# Reading a minibinder interface on a pentapeptide repeat protein

The target is a pentapeptide repeat-containing protein from Synechococcales, possibly one domain of it: MLQPLAPAMAITAPELRGQRALQDLQPEMPGSDLQQQEFIKADLSGFNLQGSDLRGAVFNTTQLRDADLRGADLEDVVAFASRFDGADLRDAVFRNAMLMQSRFSEARIDGADFSDAVLDLPQQKALCQRASGVNSRTGVSTRDSLACR

The starting design is an 80-residue minibinder: MTNEELSKKIEEYLKELSEKADILEKNPFDAKTLKQARKILRKIVGLYFEKLRNEPDNPEIIKELREVLKKYKGPLFDGQ

Backbone model:
Amino acid sequence: MLQPLAPAMAITAPELRGQRALQDLQPEMPGSDLQQQEFIKADLSGFNLQGSDLRGAVFNTTQLRDADLRGADLEDVVAFASRFDGADLRDAVFRNAMLMQSRFSEARIDGADFSDAVLDLPQQKALCQRASGVNSRTGVSTRDSLACR
Amino acid sequence: MTNEELSKKIEEYLKELSEKADILEKNPFDAKTLKQARKILRKIVGLYFEKLRNEPDNPEIIKELREVLKKYKGPLFDGQ
């Protein structure tokens, strides 16, 4: 038994995922298992990733403009120079994420959980100006998770 | 920069970061040193991403970055 079965509807095992498979991603991928996937200069703008498991994913210079990430699990994500502008991040979980040089202009963040996330200070301040709600999975308020004043 | 040059730069910053971490272990509320250490870690992360862009198929680059983050991110950023 080298690996457990993924949740009931998934066949793919983590060690079988290739980075080239990301070029074949479909715009409609709700509930996808994308753990530890590396996105390098990827364009996921407008993608439906609602409820997807992105834990430990890497976003390097990746476009996520207007992507639907509602309820996605982005715990432990490492993002660099990536754009979440206009993305729907409601109820997303960014716990422990590193979100450096990444932009969140006009992102919808109601209920997003940024606990222990590292953001550039200007982005954290901008997110705090519109932070509201409580994450339905973790129970943490978005304002508390960003350490807003 | 080549990845060899980037690795040398990362090693230099990691040495400096280790020195700041030693200071913070003794003086955990030294805000100036904490700010300096945070800045150094951010530079290190940026250099690892540059290495990854030069060698996208090298799994050791992300593995090394995760080890650095495991060691330093919590003490420098978590819990406030």

The site is mostly strands and loops. The target offers a largely hydrophobic surface of Ile40, Val58, Val78, Phe80, Met98, Met100 and Val118, alongside polar residues such as Glu38, Gln101, Asp116 and Asp120. The binder meets it mainly with helices 2 and 3.

All structures and binding outcomes here are computed predictions, not assay measurements. Each round mutates the binder that is best so far, the incumbent, and is judged against it.

## Round 1: Arg42→His and Lys73→Glu

As a result of these mutations, much predicted affinity is lost, and no reliable pose emerges. In the incumbent, Arg42 in helix 2 forms a salt bridge with target Asp120, while Lys73 in helix 3 hydrogen-bonds to target Asn96 and the backbone of Asp116. Histidine is shorter and mostly neutral, and glutamate brings negative charge toward that aspartate, so either could be responsible.

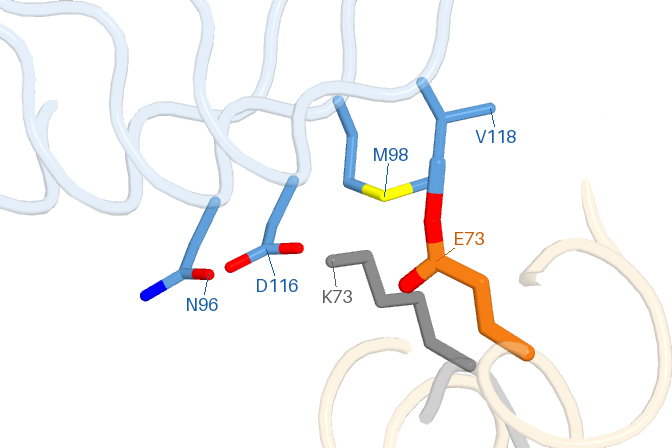
Lys73→Glu near target Asn96, Met98 and Asp116, with the old side chain gray, the new one orange and target residues blue. Each close-up shows one of several predicted models, with close polar atoms joined by dashes; some don't hold up in repeat predictions, and the text doesn't count them.

## Round 2: Gly46→Glu and Arg66→Lys

This variant is expected to bind more tightly than the incumbent. In helix 2, Gly46 only grazes target Phe80, whereas glutamate has a side chain to lay against the ring. In helix 3, Lys66 preserves arginine's hydrogen bond to the backbone of target Gly56 and adds one to Gln36. Either gain could help, and both mutations are carried forward.

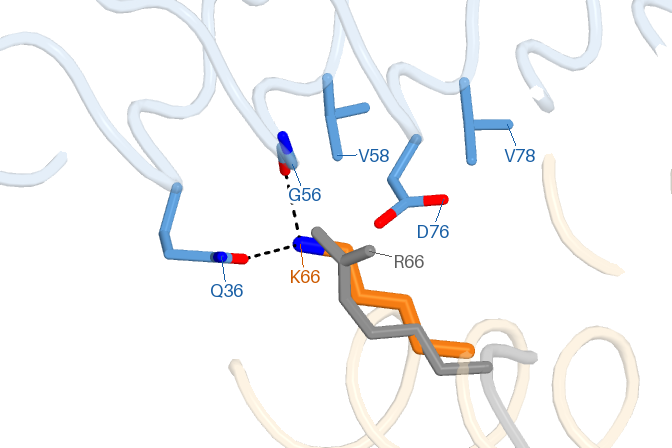
Arg66→Lys near target Gln36 and Gly56.

## Round 3: Arg42→Tyr and Lys51→Met

If these mutations are made, the binder is predicted to bind far worse. Tyr42 rests on target Met100 and Val118 but gives up arginine's salt bridge to Asp120 and hydrogen bond to the Leu119 backbone. Position 51, in helix 2, makes no lasting contact as either residue. The lost polar bonds may go uncompensated in this pose, and the incumbent stays.

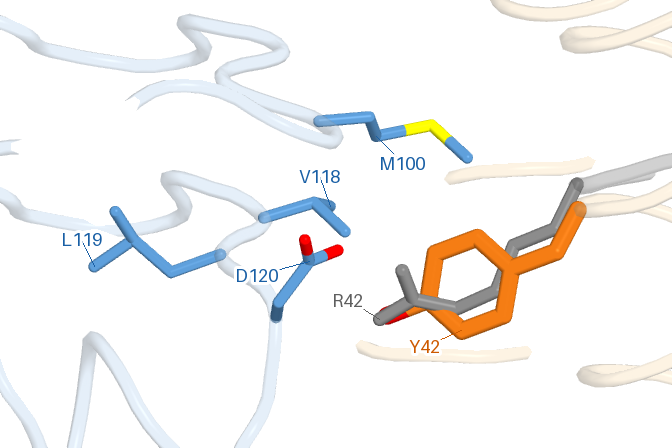
Arg42→Tyr near target Met100, Val118 and Asp120.

## Round 4: Val45→Met and Ile62→Tyr

With this pair, computed affinity drops sharply, and the binder cannot be placed with confidence. In the incumbent, Val45 in helix 2 touches target Met100, and Ile62 in helix 3 lies against target Glu38 and Val58. Both replacements are larger, so crowding is plausible, though there is no dependable structure to check.

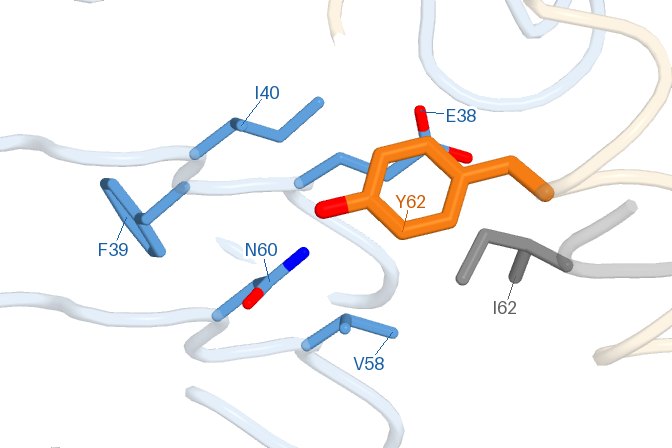
Ile62→Tyr near target Glu38, Ile40 and Val58.

## Round 5: Ala37→Gly and Arg42→Tyr

The resulting variant is predicted to bind more tightly than the incumbent. The pose shifts, and Tyr42 now meets target Met100 and Gln101. Binder Val45 moves from target Met100 to Phe80, while binder Leu69 picks up Met100. Position 37, in helix 2, has no persistent contact before or after.

The same tyrosine was part of the loss in round 3, so its value appears to depend on its companion mutation and the pose. Both mutations are kept.

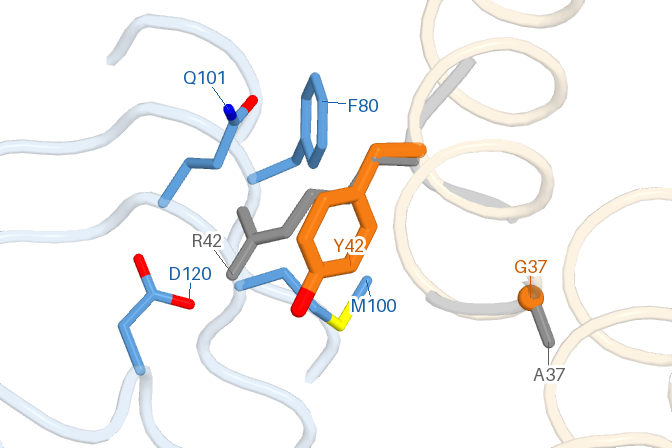
Arg42→Tyr and Ala37→Gly with target Phe80, Met100 and Gln101, the old binder overlaid on the new pose.

## Round 6: Phe49→Ile and Leu69→Phe

If both are introduced, predicted binding is much weaker. Phe49 in helix 2 spans target Ile40, Val58, Asn60 and Phe80, but in the shifted pose isoleucine reaches only Asn60. Phe69 in helix 3 retains target Met98 and Met100 while exchanging Val78 for Val118. All these side chains are hydrophobic, which suggests that shape matters too.

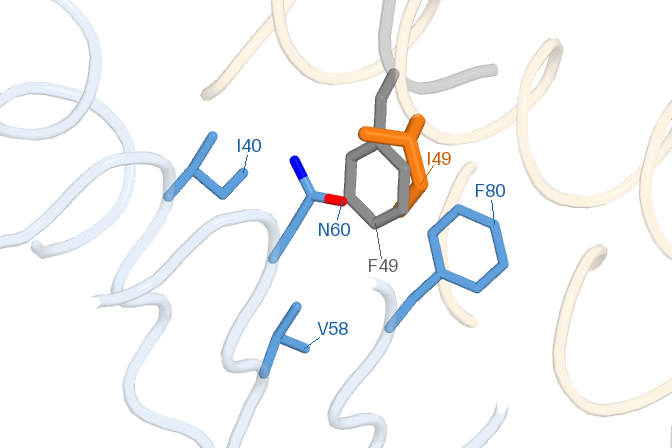
Phe49→Ile near target Ile40, Val58, Asn60 and Phe80.

## Round 7: Lys39→Glu and Leu52→Val

As a result of these helix 2 mutations, predicted affinity rises. Position 39 stays off the interface, and Val52 only brushes target Arg17 and Ile40, where leucine sat against Ile40. The gains come elsewhere: binder Tyr42 reaches target Phe80, and binder Arg53 touches target Lys41. The smaller valine may let the helix settle, but the direct contacts do not explain the result. This becomes the incumbent.

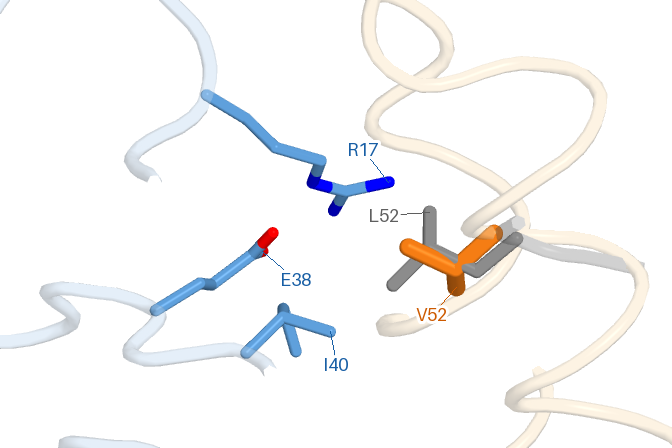
Leu52→Val near target Arg17, Glu38 and Ile40.

## Round 8: Ile62→Asn and Leu69→Val

This variant is expected to bind far less tightly than the incumbent. Asn62 keeps target Val58 but loses Glu38, and Val69 keeps Met98 but loses Val78 and Met100. The pose shifts, and binder Tyr42 leaves target Phe80. One polar replacement and one shorter one probably leave helix 3 covering too little hydrophobic surface.

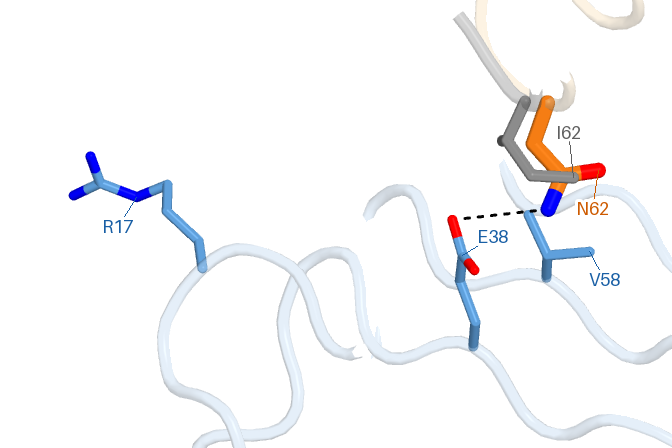
Ile62→Asn near target Glu38 and Val58.

## Round 9: Glu46→Ile and Pro59→Gln

If these mutations are made, modelled binding is far worse. Ile46 touches target Phe80 as glutamate did, and Gln59 in helix 3 makes glancing contact with target Gly18 and Glu38, where proline had no steady partner. Binder Tyr42 loses target Phe80, and binder Phe77 loses target Met98. The mutated residues' own contacts offer little explanation, though removing proline could loosen the start of helix 3.

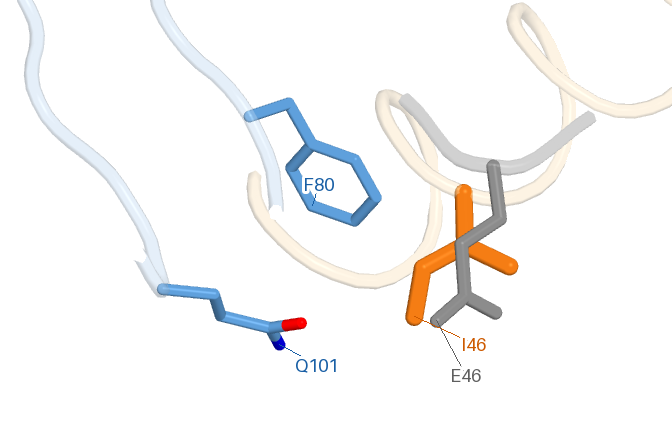
Glu46→Ile near target Phe80 and Gln101.

## Round 10: Tyr42→Glu and Phe49→Ile

With both aromatic rings replaced, much predicted affinity is lost. The binder adopts a different pose, in which Glu42 touches target Phe80 but not Met100 or Gln101, and Ile49 holds Ile40 and Val58 but not Asn60 or Phe80. The rings seem to provide a breadth of contact that these replacements lack.

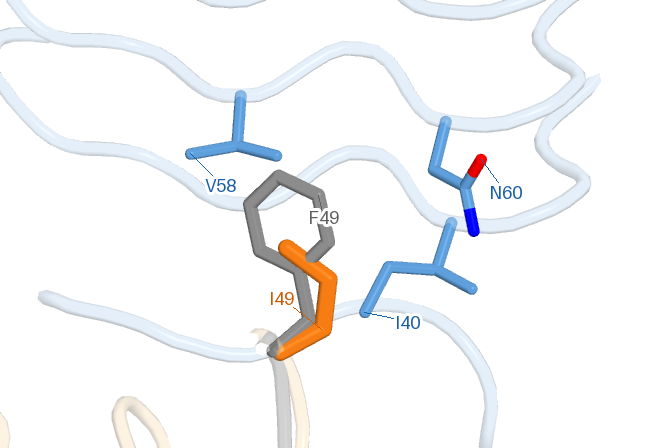
Phe49→Ile near target Ile40, Val58 and Asn60, the old binder overlaid on the new pose.

## Round 11: Tyr42→Met and Glu55→Asp

The variant is predicted to bind much less tightly than the incumbent. Yet Met42 touches the same target residues as tyrosine: Phe80, Met100 and Gln101. In the binder's loop, Asp55 loses glutamate's faint contact with target Arg17, and binder Arg53 leaves target Lys41. These small differences hardly account for the drop. A flexible chain may fill the space less well than a rigid ring.

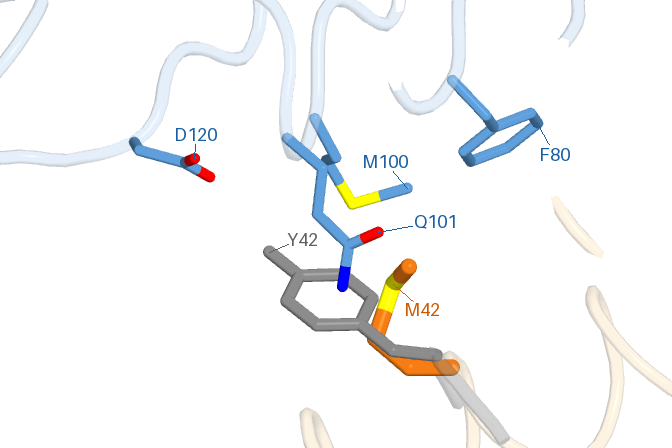
Tyr42→Met near target Phe80, Met100 and Gln101.

## Round 12: Lys51→Met and Asp57→Gly

If this pair is introduced, the binder is expected to bind better. Asp57, in the loop between helices 2 and 3, had no stable contact, whereas Gly57 hydrogen-bonds through its backbone to target Glu38. Binder Val52 settles against target Glu38 and Ile40, and binder Arg53 reaches Ile40, although binder Lys66 loses its bond to target Gln36.

Removing a negative charge and freeing the backbone plausibly lets the loop approach the glutamate. Met51 still makes no steady contact, and its share is unknown. Both mutations go forward.

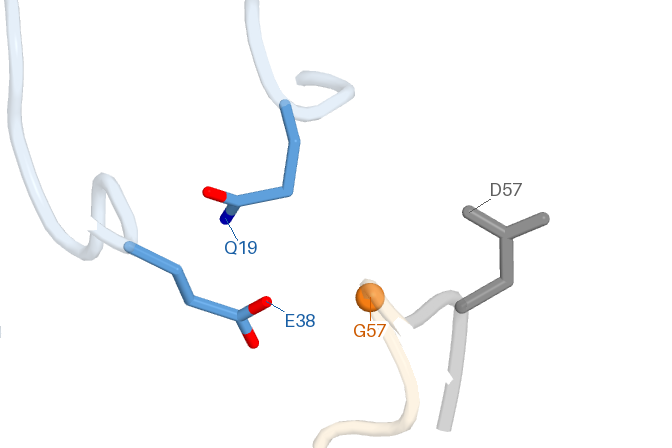
Asp57→Gly near target Gln19 and Glu38, the old binder overlaid on the new pose.

## Round 13: Tyr42→Leu and Gln80→Tyr

As a result of these mutations, computed affinity falls steeply. Leu42 retains only target Met100. At the binder's C-terminus, Gln80 hydrogen-bonded to the backbone of target Leu119, while tyrosine finds no lasting partner. Binder Gly57 also loses its bond to target Glu38, suggesting that the disturbance spreads across the interface.

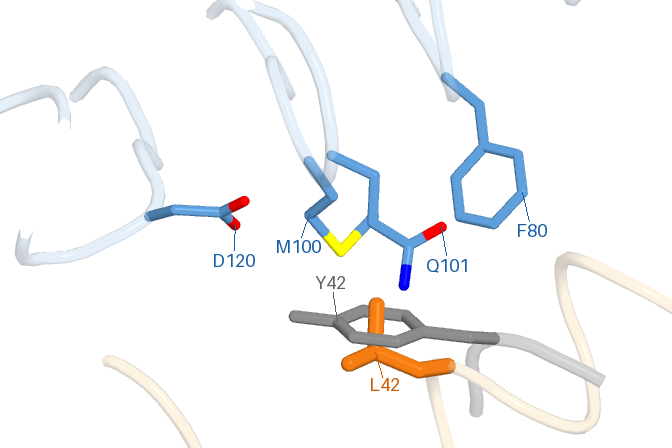
Tyr42→Leu near target Phe80, Met100 and Gln101.

## Round 14: Tyr42→Ile and Leu69→Val

This variant is predicted to bind far more weakly than the incumbent. Ile42 reaches only target Met100, and Val69 only Met98. The pose shifts, and the hydrogen bonds from binder Gly57 and Gln80 disappear. Shortening a side chain on each helix probably leaves the hydrophobic surface underfilled.

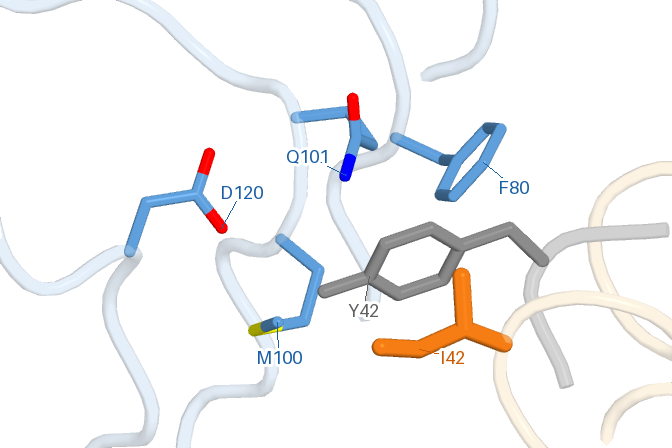
Tyr42→Ile near target Phe80, Met100 and Gln101.

## Round 15: Val45→Met and Leu69→Met

If both methionines are introduced, predicted binding is worse. Met45 adds target Met100 to its contact with Phe80, but Met69 loses Val78. The hydrogen bonds from binder Lys66 and Gln80 to the target backbone also go. Every replacement for Leu69 has lost target Val78, hinting that leucine's shape suits this spot, although each came with another mutation.

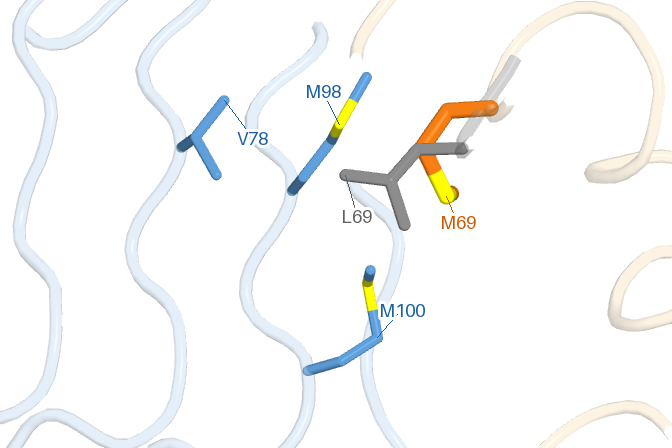
Leu69→Met near target Val78, Met98 and Met100.

## Round 16: Tyr42→Lys and Gly57→Asp

With these mutations, predicted affinity declines greatly. In a shifted pose, Lys42 touches only target Met100 and does not recover the salt bridge that arginine once made with target Asp120. Restoring Asp57 removes the backbone hydrogen bond to target Glu38, and binder Val52 loses that glutamate too. This fits the reading of round 12, but either mutation could cause the drop.

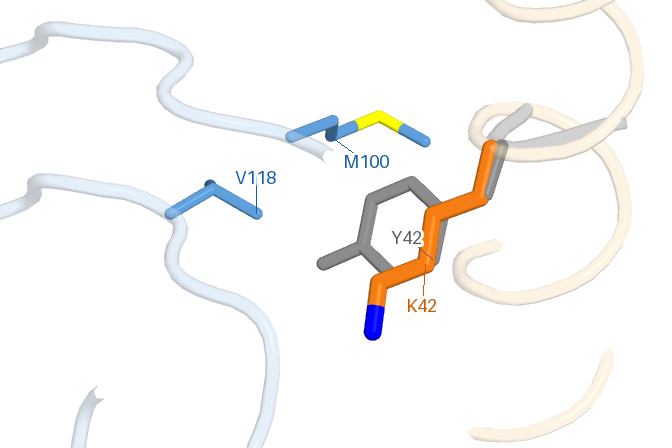
Tyr42→Lys near target Met100 and Val118, the old binder overlaid on the new pose.

## Round 17: Gly57→Asn and Lys73→Val

The variant is expected to bind far less tightly than the incumbent, and it has no trustworthy pose. Asparagine is uncharged but may restrict the loop that glycine brings to target Glu38. Valine cannot reproduce Lys73's side-chain reach, which spans target Met98 and Val118 and supports a hydrogen bond to the Asp116 backbone.

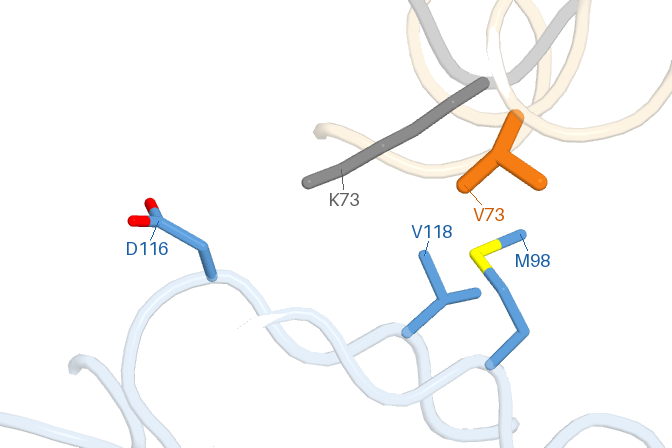
Lys73→Val near target Met98, Asp116 and Val118, the variant overlaid on the incumbent's pose.

## What this target wants from a binder

The best design overall comes from round 12: MTNEELSKKIEEYLKELSEKADILEKNPFDAKTLKQGREILYKIVELYFEMVRNEPGNPEIIKELKEVLKKYKGPLFDGQ

It carries Ala37→Gly, Lys39→Glu, Arg42→Tyr, Gly46→Glu, Lys51→Met, Leu52→Val, Asp57→Gly and Arg66→Lys. It is predicted to bind far better than the starting design, with a confidently modelled interface.

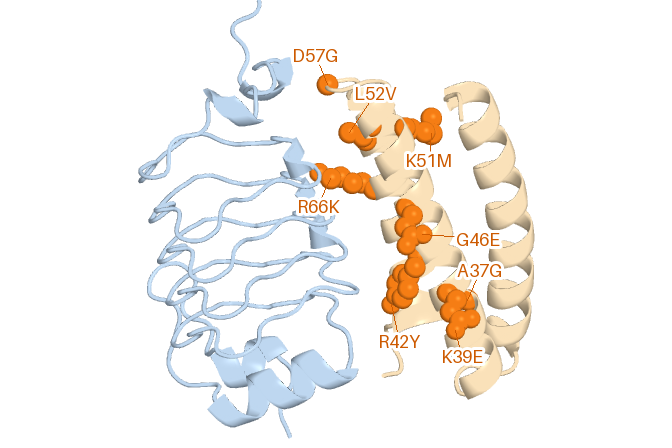
The final complex, with the target pale blue, the binder pale orange and side chains that differ from the start as orange spheres.

Because the mutations came in pairs, preferences at single positions are inferences. On helix 2, the predictions favor two aromatic rings: Tyr42 over target Phe80, Met100 and Gln101, and Phe49 across target Ile40, Val58, Asn60 and Val78. Binder Val45 and Glu46 add contact with target Phe80, and a compact Val52 fits against target Glu38 and Ile40.

On helix 3, they favor medium-sized branched hydrophobic residues, with Ile62 on target Val58 and Leu69 across target Val78, Met98 and Met100. Binder Phe77, never varied, covers target Met100 and Val118.

Around this core, they favor hydrogen bonds to the target backbone from long polar side chains: Lys66 to Gly56, Lys73 to Asp116 and Gln80 to Leu119. Glycine at binder position 57 offers its own backbone to target Glu38.

The predictions argue against replacing either aromatic ring with a non-aromatic residue in the final pose, enlarging Val45, reshaping Ile62 or Leu69, removing Lys73, or adding a side chain at position 57.